# Side-chain swaps in a minibinder for a Rab-GAP TBC domain-containing protein

Target, a Rab-GAP TBC domain-containing protein from Euteleostomi: MPQDYYTKTLISSQWDVVCVWMLQADQCVLKDFMAEKIPRLAAHFEEHSVDVSLITFNWFLVVFVESLPSDILLRVWDAFLYEGTKVIFRYALALFKYKEEDILKIHDSGEIYQYLRFFAKTISDGRKLTNIAFSDMNPFPMKLLRNRRALHLERLQGELRELEAQQREFVTESAQRKDLDTILVSEDDEELYSIS

Starting binder: MSDEEIERLADELAREYARMYAGEPPSLLREVLRETRYSVREVARAMREMGRDLSREEVRRIYSIAFLFHLITLRRMRARQ

All structures and changes in binding described here are computed predictions, not measurements.

## Design 1: arginine 75 to valine

Q: Does arginine 75 to valine, in the binder's third helix, improve predicted binding, or is it a liability?

A: It's a large predicted liability. Arg75 only grazes the target's Glu159, Leu163 and Gln166. Valine rests against Leu163, but the pose shifts and binder Ile72 loses that same leucine. A short, branched side chain may suit this partly polar patch poorly. The parent sequence stands.

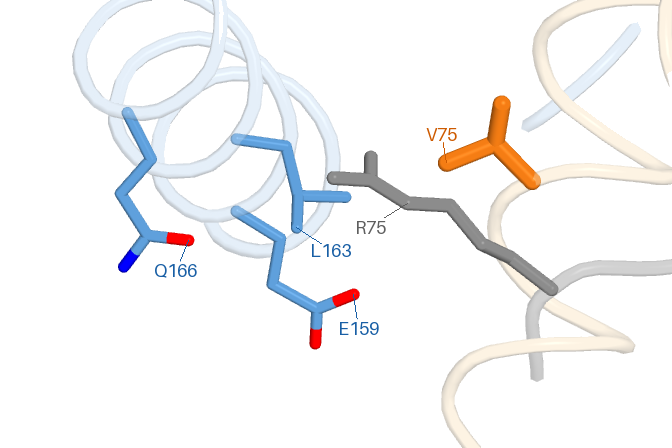
Arginine 75 (old, gray) to valine (new, orange), with target Glu159, Leu163 and Gln166 in blue. The close-ups each come from a single predicted structure, whose polar contacts are dashed; only those that persist from model to model count as bonds in the text.

## Design 2: methionine 77 to leucine

Q: What does methionine 77 to leucine, in the binder's third helix, do to the complex's predicted strength?

A: Nothing notable. Methionine lies against the target's Asp51 and Leu54, while leucine keeps only Asp51. Another nonpolar side chain seems an adequate substitute, but the swap is not kept.

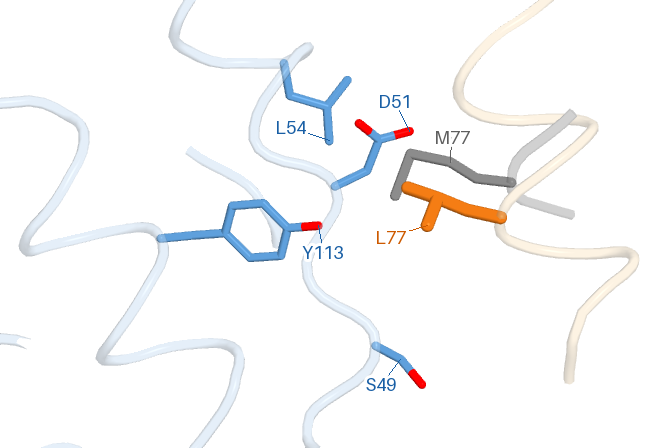
Methionine 77 to leucine, with target Asp51 and Leu54.

## Design 3: alanine 22 to proline, isoleucine 62 to leucine

Q: Is the variant with alanine 22 to proline, in a binder loop, and isoleucine 62 to leucine, in its third helix, a stronger binder?

A: Yes, it is predicted to be stronger. Ala22 hardly reaches the target's Arg177, whereas Pro22 makes a backbone hydrogen bond to it, perhaps by stiffening the loop. Leu62 loosens isoleucine's contact with target Trp15. Elsewhere, the binder gains contacts with target Asp179, Thr182 and Glu190. Neither swap can be credited alone, and both enter the parent sequence.

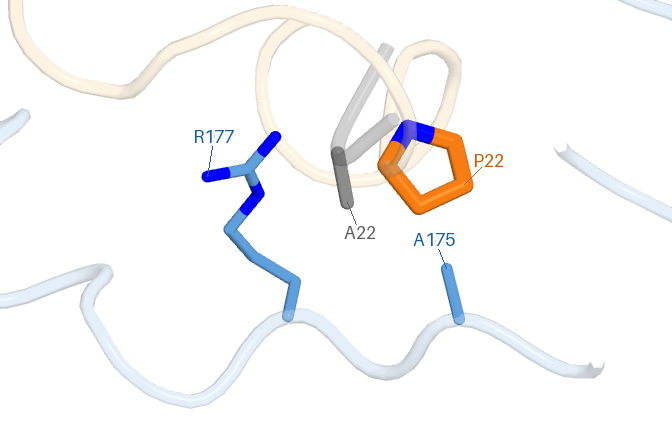
Alanine 22 to proline near target Ala175 and Arg177, with the old binder overlaid on the new pose.

## Design 4: methionine 77 to glutamine

Q: How does methionine 77 to glutamine, in the binder's third helix, affect predicted binding?

A: It impairs predicted binding. Glutamine gives up the target's Asp51 and Leu54 and merely brushes its Ser49 and Tyr113. Since leucine is tolerated, nonpolar character probably matters more than any one contact. The swap is dropped.

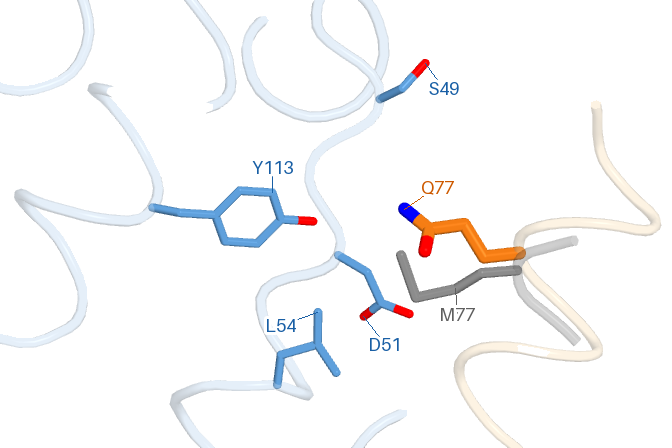
Methionine 77 to glutamine, with target Ser49, Asp51, Leu54 and Tyr113.

## Design 5: alanine 79 to arginine

Q: Which direction does predicted binding move with alanine 79 to arginine, late in the binder's third helix?

A: Nowhere; it stays about flat. Neither side chain steadily touches the target, so the added charge apparently finds no partner. Ala79 stays.

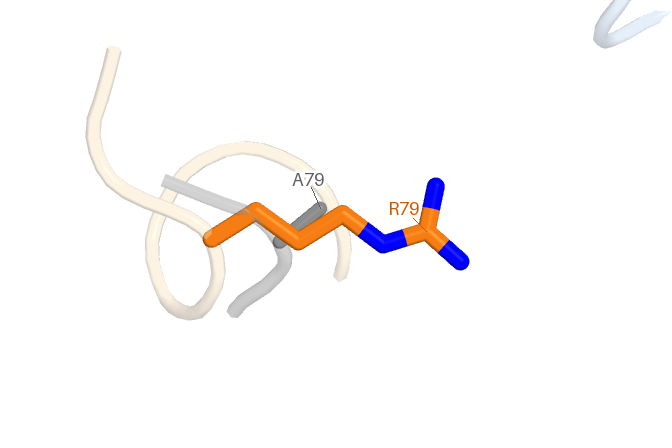
Alanine 79 to arginine, with no target residue close enough to draw.

## Design 6: arginine 19 to glutamate

Q: Does arginine 19 to glutamate, in the binder's first helix, help or hurt predicted binding?

A: Neither; it's predicted to be neutral. Both residues lean on the target's Leu180, and glutamate adds Phe170. Tolerance of a charge reversal suggests that the carbon stem makes the useful contact. Arg19 stays.

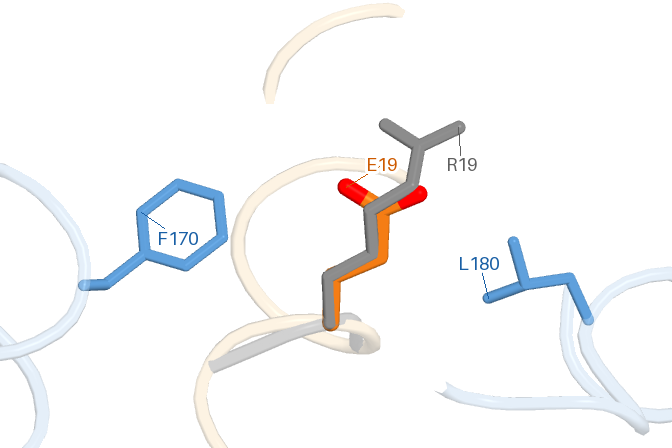
Arginine 19 to glutamate near target Phe170 and Leu180, with the old binder overlaid on the new pose.

## Design 7: serine 64 to arginine, methionine 77 to glutamine

Q: What do serine 64 to arginine and methionine 77 to glutamine, both in the binder's third helix, do to the complex's predicted strength?

A: They weaken it. Position 64 has no lasting target contact either way. Gln77 now hydrogen-bonds to the target's Asp51 but again loses Leu54. Glutamine is unfavorable alone, making it the likelier cause despite that bond. Neither swap is kept.

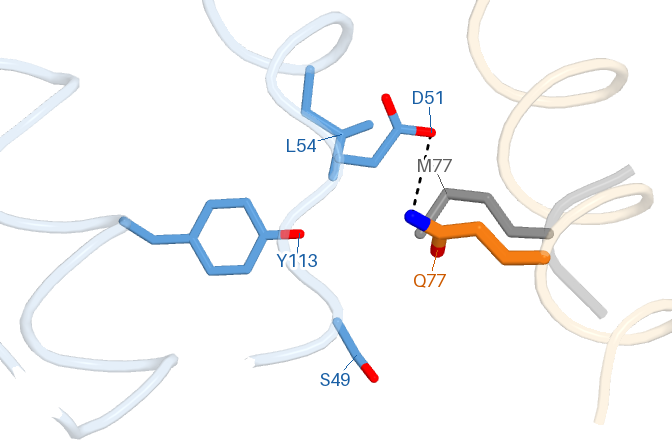
Methionine 77 to glutamine, with target Asp51 and Leu54.

## Design 8: tyrosine 38 to arginine

Q: Is the variant with tyrosine 38 to arginine, in the binder's second helix, a stronger binder?

A: Yes, stronger in the prediction. Tyrosine only skims the target's Asn58 and Arg117, while arginine lies against Arg117. Arginines can stack, but their like charges repel, so the contacts don't fully explain the gain. Arg38 joins the parent sequence.

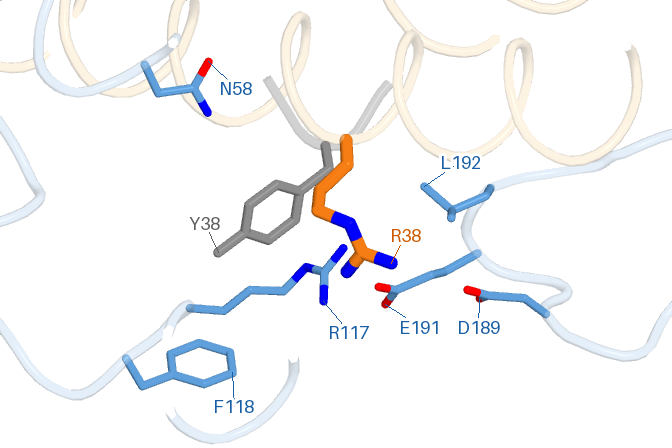
Tyrosine 38 to arginine, with target residues including Asn58 and Arg117.

## Design 9: arginine 45 to lysine

Q: How does arginine 45 to lysine, in the binder's second helix, affect predicted binding?

A: It leaves it essentially unchanged. Both side chains touch the target's Glu66, and lysine adds a salt bridge. Water competes for such charge pairs, which may limit the benefit. Arg45 stays.

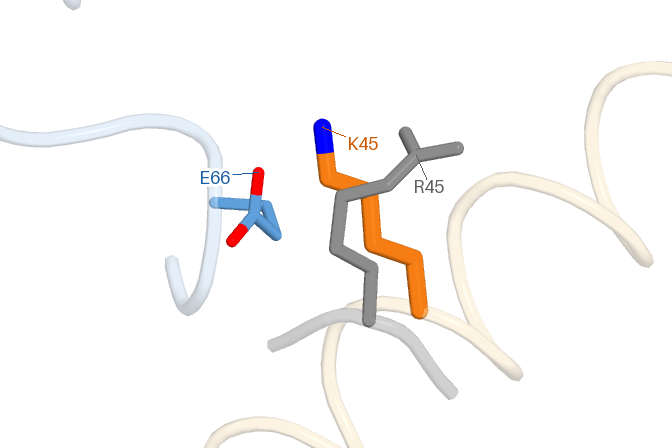
Arginine 45 to lysine, with target Glu66.

## Design 10: arginine 34 to methionine

Q: Which way does predicted binding move with arginine 34 to methionine, in the binder's second helix?

A: It stays about level. Arginine only just reaches the target's Tyr193, and methionine has no stable contact, so there seems little to lose. The parent sequence stands.

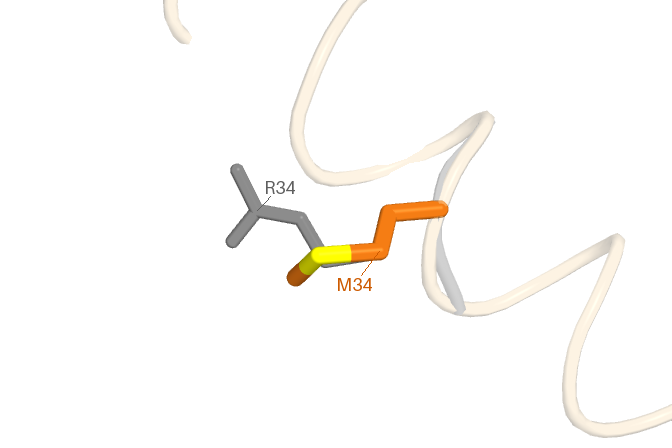
Arginine 34 to methionine, with the old binder overlaid on the new pose and no target residue close enough to draw.

## Design 11: arginine 30 to asparagine

Q: Does arginine 30 to asparagine, in the binder's second helix, improve predicted binding, or is it a liability?

A: Neither; it's neutral. Arginine rests on the target's Tyr193, while the shorter asparagine holds no steady contact. That interaction appears dispensable. Arg30 stays.

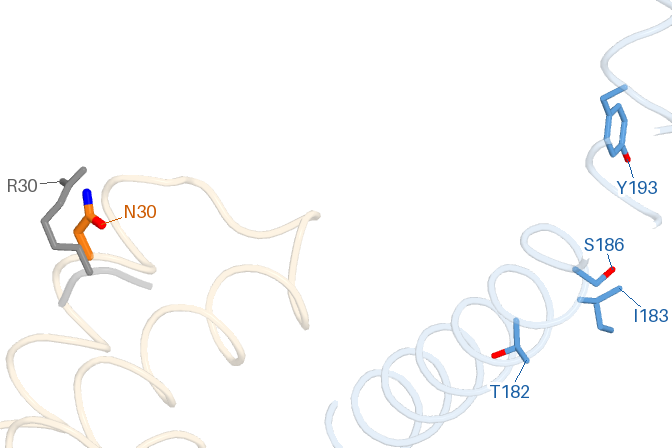
Arginine 30 to asparagine, with target Thr182, Ile183, Ser186 and Tyr193.

## Design 12: arginine 30 to lysine, glutamate 31 to serine

Q: What do arginine 30 to lysine and glutamate 31 to serine, in the binder's second helix, do to the complex's predicted strength?

A: Nothing notable. Lys30 trades the target's Tyr193 for glancing contacts with its Thr182, Ile183 and Val185. Position 31 stays clear of the target in both forms. This stretch again looks tolerant, and neither swap is kept.

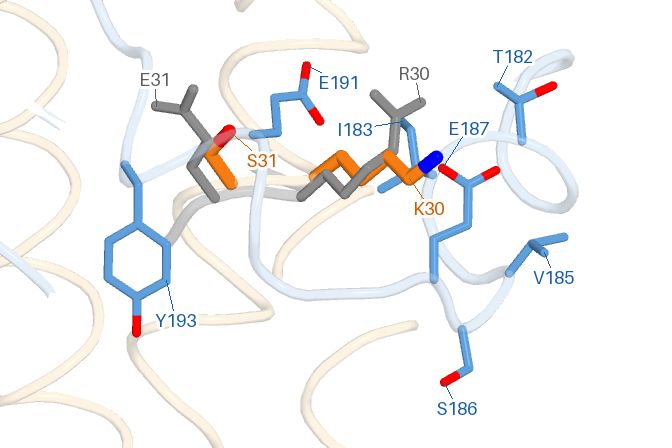
Arginine 30 to lysine and glutamate 31 to serine, with target residues including Thr182, Ile183, Val185 and Tyr193.

## Design 13: histidine 70 to leucine

Q: Is the variant with histidine 70 to leucine, in the binder's third helix, a stronger binder?

A: Yes, it is modelled as stronger. Histidine sits loosely by the target's Leu54 and Phe57, whereas leucine settles against Phe57. A nonpolar side chain plausibly suits this greasy surface better. The pose also shifts, bringing binder Met47 onto target Thr7 and Val65, so the gain may not be wholly local. Leu70 joins the parent sequence.

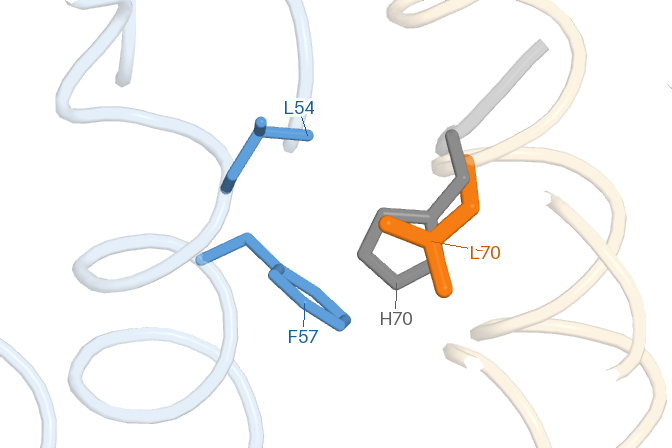
Histidine 70 to leucine, with target Leu54 and Phe57.

## Design 14: arginine 52 to histidine, glutamate 58 to isoleucine

Q: How do arginine 52 to histidine, in a binder loop, and glutamate 58 to isoleucine, in its third helix, affect predicted binding?

A: They impair it. Arg52 touches the target's Thr7 and Glu58 its Ile11, and neither replacement keeps a steady contact. The pose shifts, and the binder's first helix loses contacts with target Leu180 and Leu184. Reach may matter here, but the swaps' effects cannot be separated. Both are dropped.

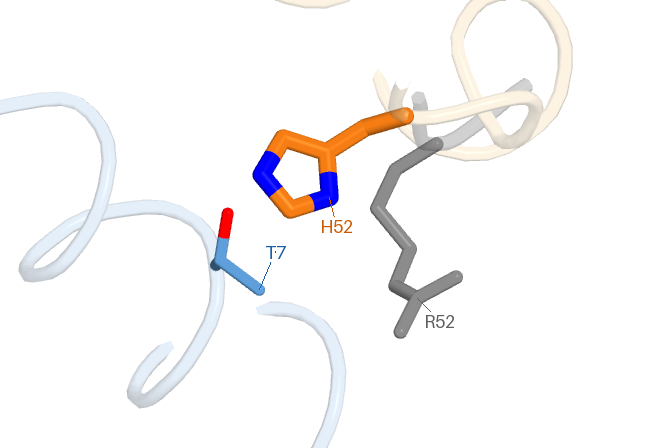
Arginine 52 to histidine near target Thr7, with the old binder overlaid on the new pose.

## Design 15: arginine 15 to tryptophan

Q: Which direction does predicted binding move with arginine 15 to tryptophan, in the binder's first helix?

A: Nowhere much. Both residues cover the target's Leu184, suggesting that arginine's stem serves about as well as an aromatic ring. Arg15 stays.

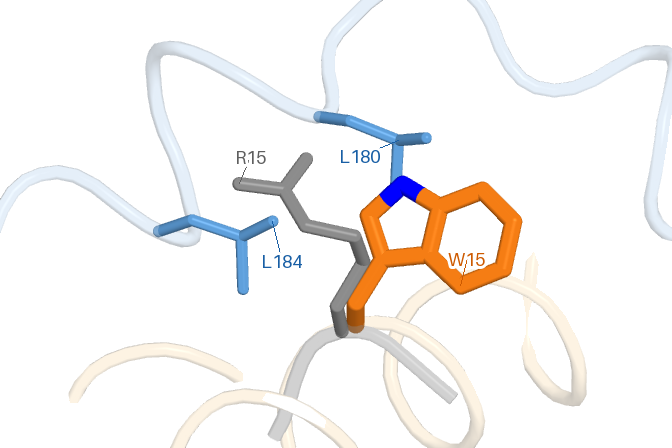
Arginine 15 to tryptophan, with target Leu180 and Leu184.

## Design 16: alanine 14 to glycine

Q: Does alanine 14 to glycine, in the binder's first helix, help or hurt predicted binding?

A: Neither; it's predicted to be neutral. Both barely reach the target's Leu184, so alanine's methyl group probably contributes little there. Ala14 stays.

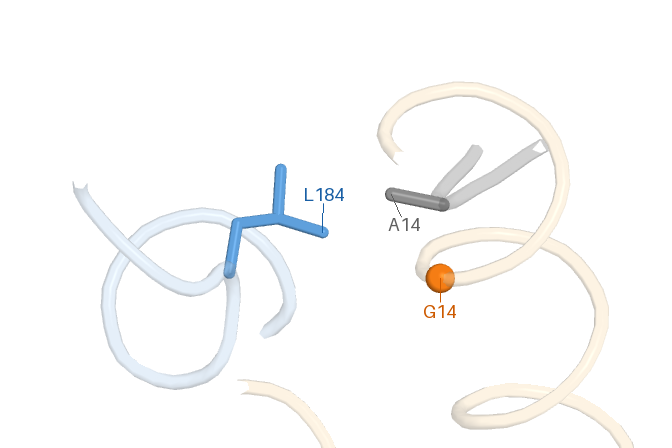
Alanine 14 to glycine, with target Leu184.

## Design 17: tyrosine 21 to tryptophan, leucine 33 to tyrosine

Q: What do tyrosine 21 to tryptophan, in a binder loop, and leucine 33 to tyrosine, in its second helix, do to the complex's predicted strength?

A: Nothing notable. Trp21 keeps the target's Gln167 and adds its Leu163, but loses the backbone hydrogen bond to its Arg177. Tyr33 gives up leucine's faint contacts with target Ile183 and Leu184. The pose shifts, and gains and losses may cancel. Neither swap is kept.

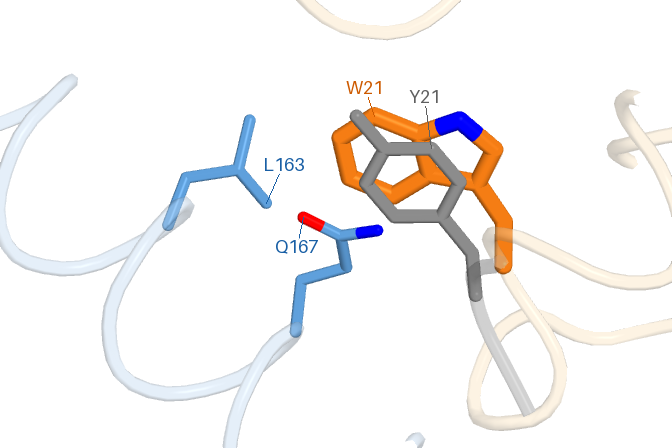
Tyrosine 21 to tryptophan, with target Leu163 and Gln167.

## What this target wants

Design 13 is the best overall, predicted to bind far better than the start. It carries alanine 22 to proline, tyrosine 38 to arginine, isoleucine 62 to leucine and histidine 70 to leucine.

Final binder: MSDEEIERLADELAREYARMYPGEPPSLLREVLRETRRSVREVARAMREMGRDLSREEVRRLYSIAFLFLLITLRRMRARQ

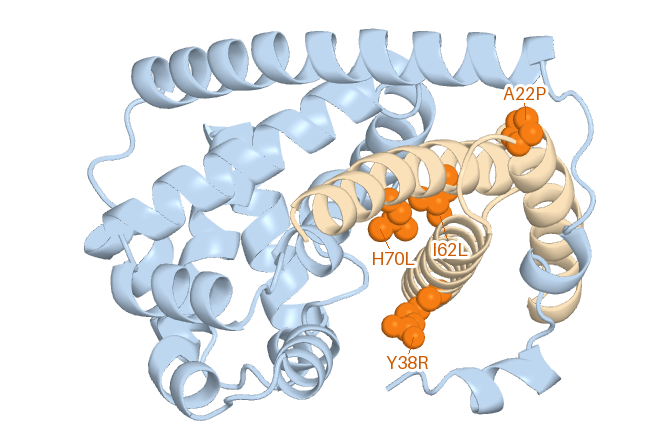
The final complex, target pale blue and binder pale orange, with side chains that differ from the start as orange spheres.

The predictions favor a largely nonpolar face on the binder's third helix. Its Ala66, Phe69 and Leu70 meet target Phe57, and its Leu74 and Met77 meet target Leu54. On the second helix, binder Val43, Met47 and Met50 cover a patch including target Val62, Val65 and Trp77. Of these positions, only 70 and 77 are varied: leucine beats histidine at 70, and methionine or leucine suits 77.

Polar contacts border this face. Binder Arg75 hydrogen-bonds to target Gln166, binder Arg76 pairs with target Glu159, and binder Glu35 and Arg38 both meet target Arg117. The predictions favor arginine at binder positions 38 and 75, and Pro22 with Leu62 as a pair, while positions 14, 15, 19, 30, 34, 45 and 79 tolerate the swaps tried. They argue against glutamine at 77, His52 combined with Ile58 and, most strongly, valine at 75.